# A nanobody against the proline-valine patch of a bacterial cupin

A valine follows two consecutive prolines in a short helical stretch on the surface of our target, a bacterial cupin type-2 domain-containing protein. Beside this nonpolar patch run strands bearing both polar and aromatic side chains.

Target sequence: MHAVHPDQLEKEVWEGFPFYTLVPPVVGRNVEVYELEITQANPHKHEGENQIYIVRTGKGIMRIDDEAQEVGPGWVVHIPTGKMHSLEPLDGSSVVVYSIKHMLQPDVGA

Starting nanobody: QVQLQESGGGLVQAGGSLRLSCAASGRTDSIRVMGWFRQAPGKEREFVAAVYLGVGVTYYADSVKGRFTISRDNAKNTVFLQMNSLKPEDTAVYYCAGAKENTDLRDESYADYWGKGTQVTVSS

Here is the predicted structure of the unmutated complex.
Amino acid sequence: MHAVHPDQLEKEVWEGFPFYTLVPPVVGRNVEVYELEITQANPHKHEGENQIYIVRTGKGIMRIDDEAQEVGPGWVVHIPTGKMHSLEPLDGSSVVVYSIKHMLQPDVGA
Amino acid sequence: QVQLQESGGGLVQAGGSLRLSCAASGRTDSIRVMGWFRQAPGKEREFVAAVYLGVGVTYYADSVKGRFTISRDNAKNTVFLQMNSLKPEDTAVYYCAGAKENTDLRDESYADYWGKGTQVTVSS
Repeated sequence: MHAVHPDQLEKEVWEGFPFYTLVPPVVGRNVEVYELEITQANPHKHEGENQIYIVRTGKGIMRIDDEAQEVGPGWVVHIPTGKMHSLEPLDGSSVVVYSIKHMLQPDVGA
Repeated sequence: QVQLQESGGGLVQAGGSLRLSCAASGRTDSIRVMGWFRQAPGKEREFVAAVYLGVGVTYYADSVKGRFTISRDNAKNTVFLQMNSLKPEDTAVYYCAGAKENTDLRDESYADYWGKGTQVTVSS
């Protein structure tokens, strides 16, 4: 059984962005799970993976390309591969999400 | 840039123990997973053990499971390999490896950083 809580883990930082690794690839295979604390919008995109954000705490504006949606606790957002996305916290607070990354096989022209 | 420095290798009798250390220096905040590989004379390099530095999950090659233990000291940017119940077939050069991403290090092609290796010789 793999069961973890962020309180038992060491906080990691990537380019100033704090996060916890909850499910690494050796456990999840093509699925990885992180907890992210988002304090400002950081537009970016990833190829070859889908992401799902599950909002734990806080409110924010989720942007995916030209679309925007206000989100808060309990919201689930799917971020398709290759889409620009950001989550901007509202009211000067942070938004904490679980991020589930699903690694995709490339489309090889089937 | 990251540099990995192994230490703790040597000669030991079968049934004995050694503890290897791998100290990382340079831009160590970029390392997500560290581990050990080994290469015996005339054989291909093989995975031994790895640990994710954040979540602390460890994993091992079947040939060493139950005998070797990988651990980490993140404050010192160091991982250790405690090798117990050593056998002559454990004789090899042991390499420390690290990756910038939370990858499955059993595939050595995902390693971004390599140490120079330390010799472990187990006499019968």

All structures and binding changes described here come from computation, not from experiment. Residues are numbered sequentially along each chain, without an antibody numbering scheme.

At the start, the binder's CDR2 loop covers the patch. Tyr52 lies against target Pro24, Pro25 and Val26, with Val57 and Tyr59 alongside, while Val55 meets target Leu9, Thr21 and Pro24. Arg32 of CDR1 and Asn102 of CDR3 supply hydrogen bonds to the strands. Each design is built on the best one so far, called the working design.

## The surface around target Thr21 and Pro24

The first design pairs V57N with N102H, and the predicted effect on binding is a large reduction. Binder Val57 originally packs against target Pro24, and Asn102 hydrogen-bonds to target Thr21. The variant has no reliable pose. Either a polar amide beside the proline or a bulkier partner for the threonine could be responsible.

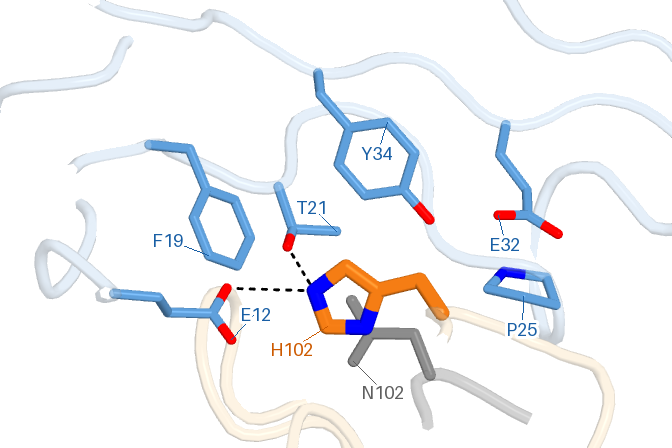
N102H near target Thr21, Pro25 and Tyr34, with the old side chain gray, the new one orange and target residues blue. Here and below, any dashes link polar atoms that lie close in one sampled model; the discussion ignores those that don't recur across predictions.

The computed effect of V55F is strongly negative. Binder Val55 fits among target Leu9, Thr21 and Pro24, whereas the phenylalanine variant cannot be placed with confidence. Both side chains are hydrophobic, so the ring's size or shape is the likely difficulty.

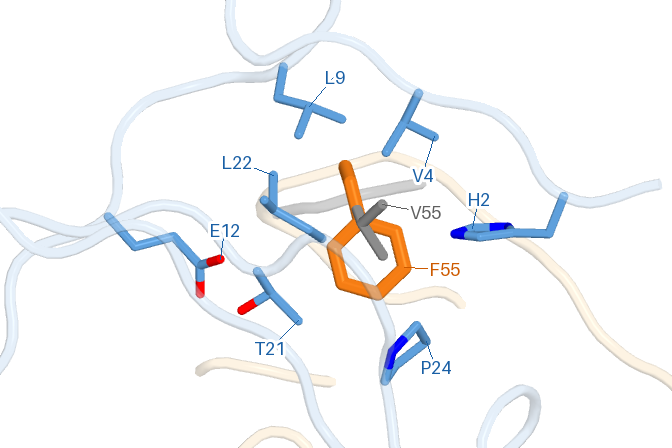
V55F among target Leu9, Thr21, Leu22 and Pro24.

Benchmarked against the working design, V57Y ranks about equally for predicted binding. The longer side chain gives up target Pro24 and reaches target His2 and Val27, apparently an even trade. The starting sequence remains the working design.

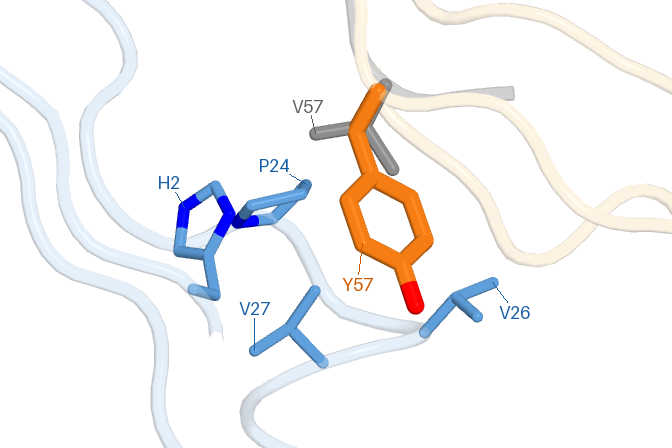
V57Y with target His2, Pro24, Val26 and Val27.

## The flanking loops, CDR1 and CDR3

The modelled outcome for R32N with T103V is a loss. Binder Arg32 hydrogen-bonds to the backbone of target Val13 and lies against target Phe19; the shorter asparagine only grazes these residues and Glu12. Binder position 103 brushes target Pro25 both before and after. The lost contacts point to position 32, although the substitutions are not tested apart.

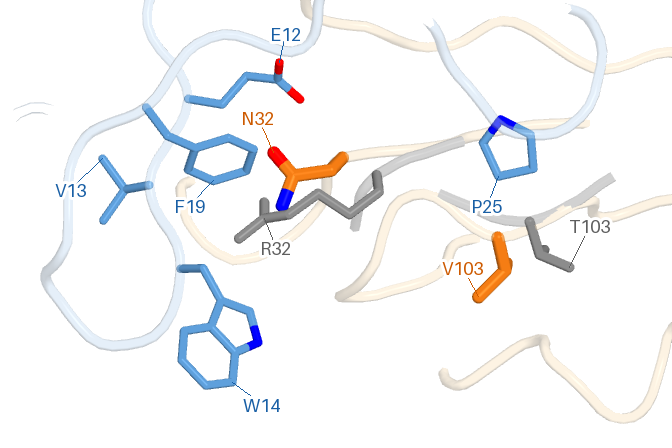
R32N and T103V with target Glu12, Val13, Phe19 and Pro25.

Predicted binding for E101P with R106G seems far weaker than for the working design, and no dependable pose emerges. The contacts do not explain this, since binder Glu101 has no steady partner and Arg106 only skims target Val26. Proline restricts a backbone and glycine loosens it, so the shape of CDR3 may be disturbed.

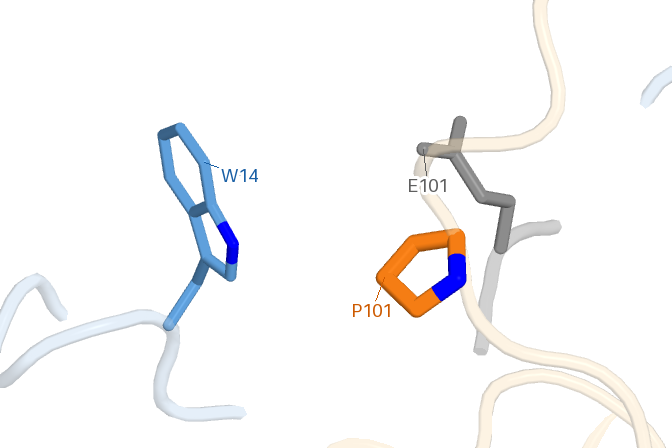
E101P near target Trp14, with the variant laid onto the earlier design's pose.

Relative to the working design, V55A with N102Y greatly weakens the predicted association. Both original binder residues meet target Thr21, Val55 by packing and Asn102 by a hydrogen bond, and the variant finds no convincing placement. Alanine may leave a gap, tyrosine may crowd the site, or both.

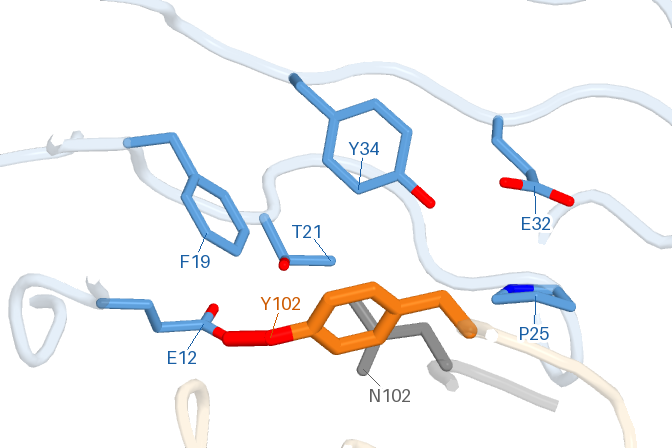
N102Y near target Phe19, Thr21, Pro25 and Tyr34.

## CDR2 around target Val26

The effect of Y59L on computed binding is a steep reduction. Binder Tyr59 rests against target Val26, and with leucine the pose becomes uncertain. A branched aliphatic side chain probably cannot reproduce the reach or flat face of the ring.

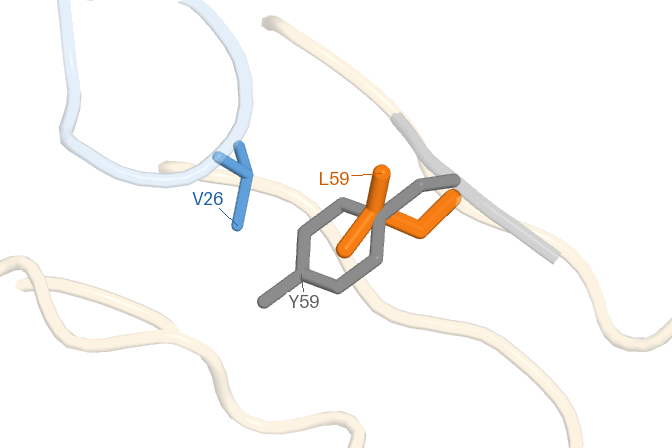
Y59L beside target Val26.

The predicted effect of Y52W is strongly negative. Binder Tyr52 covers target Pro24, Pro25 and Val26 and hydrogen-bonds to the Val26 backbone, but the tryptophan variant yields no trustworthy complex. Aromatic faces generally pack well on proline, so the larger double ring may simply fit poorly.

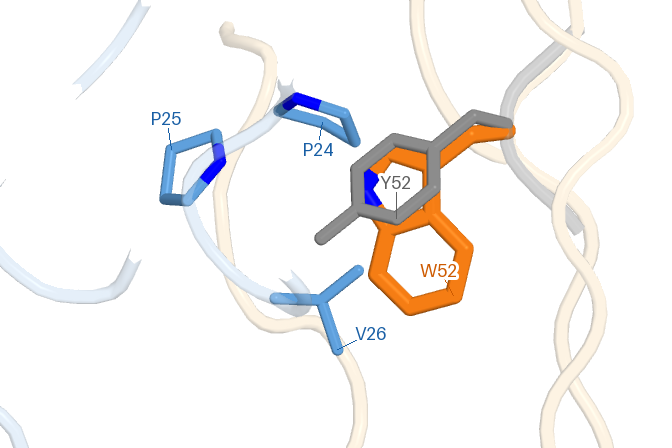
Y52W against target Pro24, Pro25 and Val26.

A design combining V33T, V55I, V57Y and T103G ranks far below the working design for modelled binding and has no settled pose. Binder Val33 and Thr103 make little or no target contact, and V57Y alone is neutral. Isoleucine could overfill the space that Val55 occupies by target Leu9, Thr21 and Pro24, but the cause is not isolated.

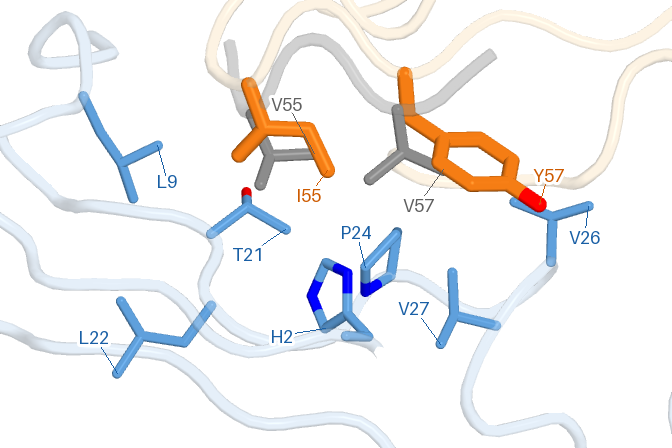
V55I and V57Y with target Leu9, Thr21, Pro24, Val26 and Val27.

The computed outcome for D29Y, Y52H, G54V and Y59F together is a heavy loss, with no credible pose. This design alters both binder tyrosines that pack on target Val26. It also adds bulk at binder Asp29, which grazes target Val13, and at Gly54, which lies near target Leu9, Glu10 and Glu12. Any of these could contribute, and the starting sequence is still the working design.

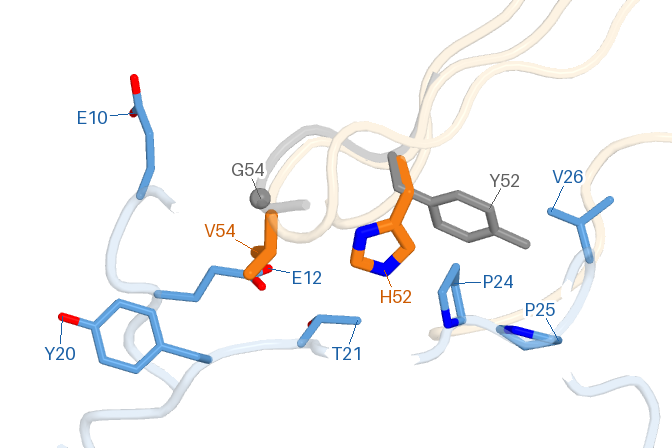
Y52H and G54V near target Glu10, Glu12, Pro24, Pro25 and Val26, with the variant laid onto the earlier design's pose.

## The strands and the prolines

Predicted binding for R32H seems stronger than for the working design. Where binder Arg32 bonds to the target Val13 backbone, histidine hydrogen-bonds to target Glu12 and packs against it, while keeping contact with Phe19. An imidazole offers polar nitrogens on a flat ring, which plausibly suits a carboxylate beside an aromatic residue better than arginine or asparagine does. R32H is carried forward.

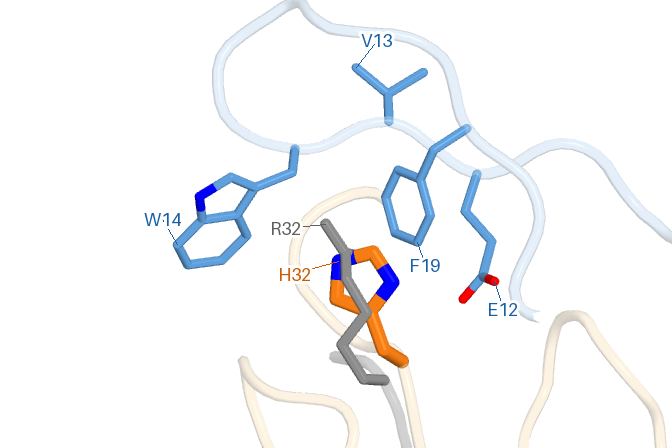
R32H with target Glu12, Val13, Trp14 and Phe19.

Relative to this new working design, Y52F with T103V strengthens the modelled association. Binder Phe52 keeps the packing on target Pro24, Pro25 and Val26 but loses the backbone hydrogen bond, which therefore appears dispensable. Val103 only brushes target Pro25, as threonine does, while binder Asp104 newly packs against target Val26. A less polar surface may suit this patch, though neither substitution can be credited alone. Both join the working design.

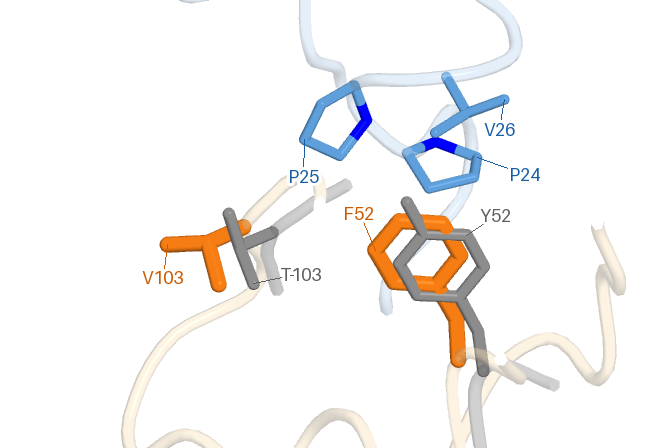
Y52F and T103V with target Pro24, Pro25 and Val26.

## Where CDR2 and CDR3 meet the target

The combined effect of F52L, V57Y, D104F and Y110S on predicted binding is a large reduction, and the complex is no longer confidently placed. In the working design, binder Phe52 covers the target's prolines and Val26, Val57 meets Pro24 and Val27, and Asp104 meets Val26. Binder Tyr110 has no steady contact. Losing the ring at position 52 is one possible cause.

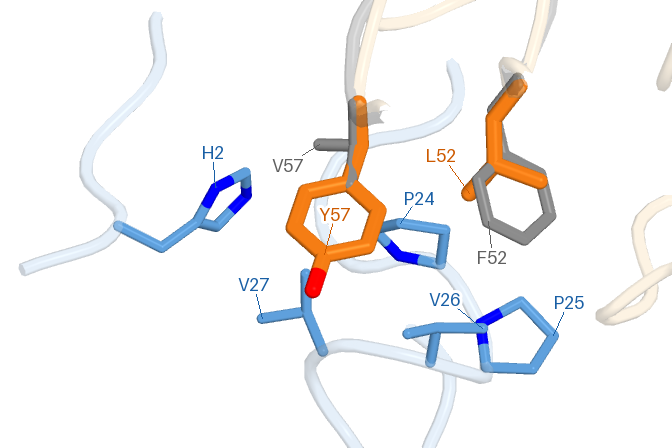
F52L and V57Y near target Pro24, Pro25, Val26 and Val27, with the variant laid onto the earlier design's pose.

The computed effect of F52L with V103F is strongly negative, again without a reliable pose. Both designs containing Leu52 fare badly, consistent with the target's prolines preferring a flat ring. However, a phenylalanine at binder position 103, where valine only grazes target Pro25, might also obstruct the fit.

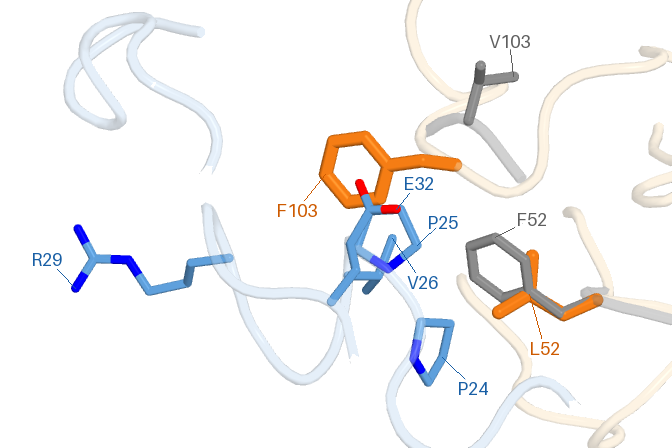
F52L and V103F near target Pro24, Pro25, Val26 and Arg29, with the variant laid onto the earlier design's pose.

The design with G54F and N102S ranks far lower for predicted binding and lacks a dependable pose. In the working design, binder Gly54 forms a backbone-to-backbone hydrogen bond with target Glu10, and Asn102 bonds to target Thr21. A bulky side chain could prevent the close backbone approach, and serine may be too short to reach the threonine.

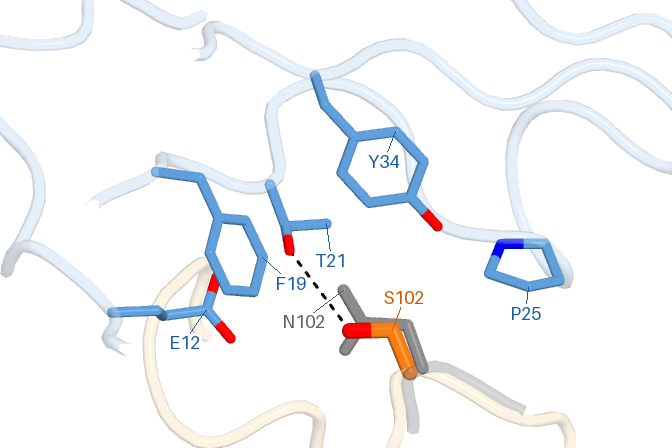
N102S near target Thr21, Pro25 and Tyr34.

The modelled outcome for V33I, V57Y, E101R and Y110K together is a gain. Binder Tyr57 packs on target Val26 and Val27, where valine meets Pro24 and Val27. Arg101 lightly touches target Trp14, unlike the glutamate it replaces, and binder positions 33 and 110 still have no steady partner. The added positive charge might complement the target's nearby glutamates, but the contacts do not identify a cause, and V57Y alone is neutral in the starting sequence. All four substitutions are kept.

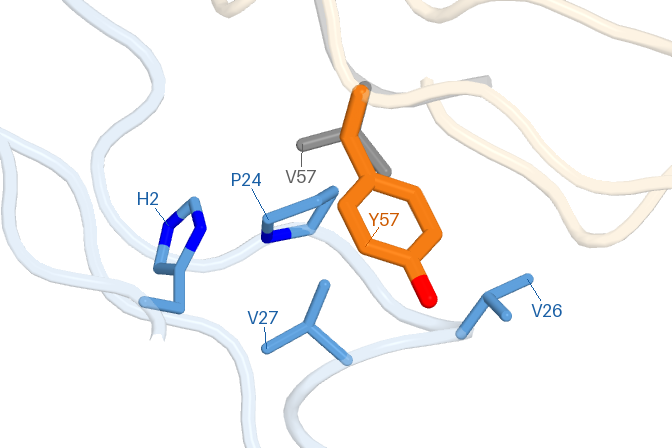
V57Y with target His2, Pro24, Val26 and Val27.

## The complete interface

This last design is the best overall, carrying R32H, V33I, Y52F, V57Y, E101R, T103V and Y110K. Its predicted binding is far better than that of the start, with moderate confidence in the modelled interface.

Final nanobody: QVQLQESGGGLVQAGGSLRLSCAASGRTDSIHIMGWFRQAPGKEREFVAAVFLGVGYTYYADSVKGRFTISRDNAKNTVFLQMNSLKPEDTAVYYCAGAKRNVDLRDESKADYWGKGTQVTVSS

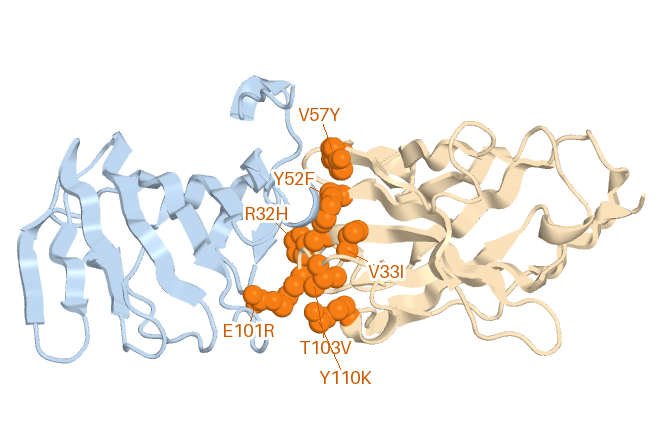
The whole final complex, with the target pale blue, the binder pale orange and side chains that differ from the start as orange spheres.

The predictions favor aromatic cover for the target's Pro24 to Val27 stretch. Binder Phe52 lies across the prolines and Val26, Tyr59 and Asp104 also meet Val26, and position 57 accepts valine or tyrosine. Nearer the strands, they favor a compact Val55 against target Leu9, Thr21 and Pro24, and Gly54 with its backbone bonded to target Glu10.

The preferred polar anchors are binder His32 and Asn102. In the final model, His32 bonds to target Glu12 and the Val13 backbone and packs on Phe19, while Asn102 bonds to target Thr21 and Tyr34 and packs on Pro25.

The clearest substitutions to avoid are V55F, Y52W and Y59L, each predicted to be very damaging on its own. Leucine or histidine at binder position 52, bulk at 54, other replacements for Val55, any tested replacement for Asn102, and proline with glycine in CDR3 also look unfavorable, although that evidence comes only from combined substitutions.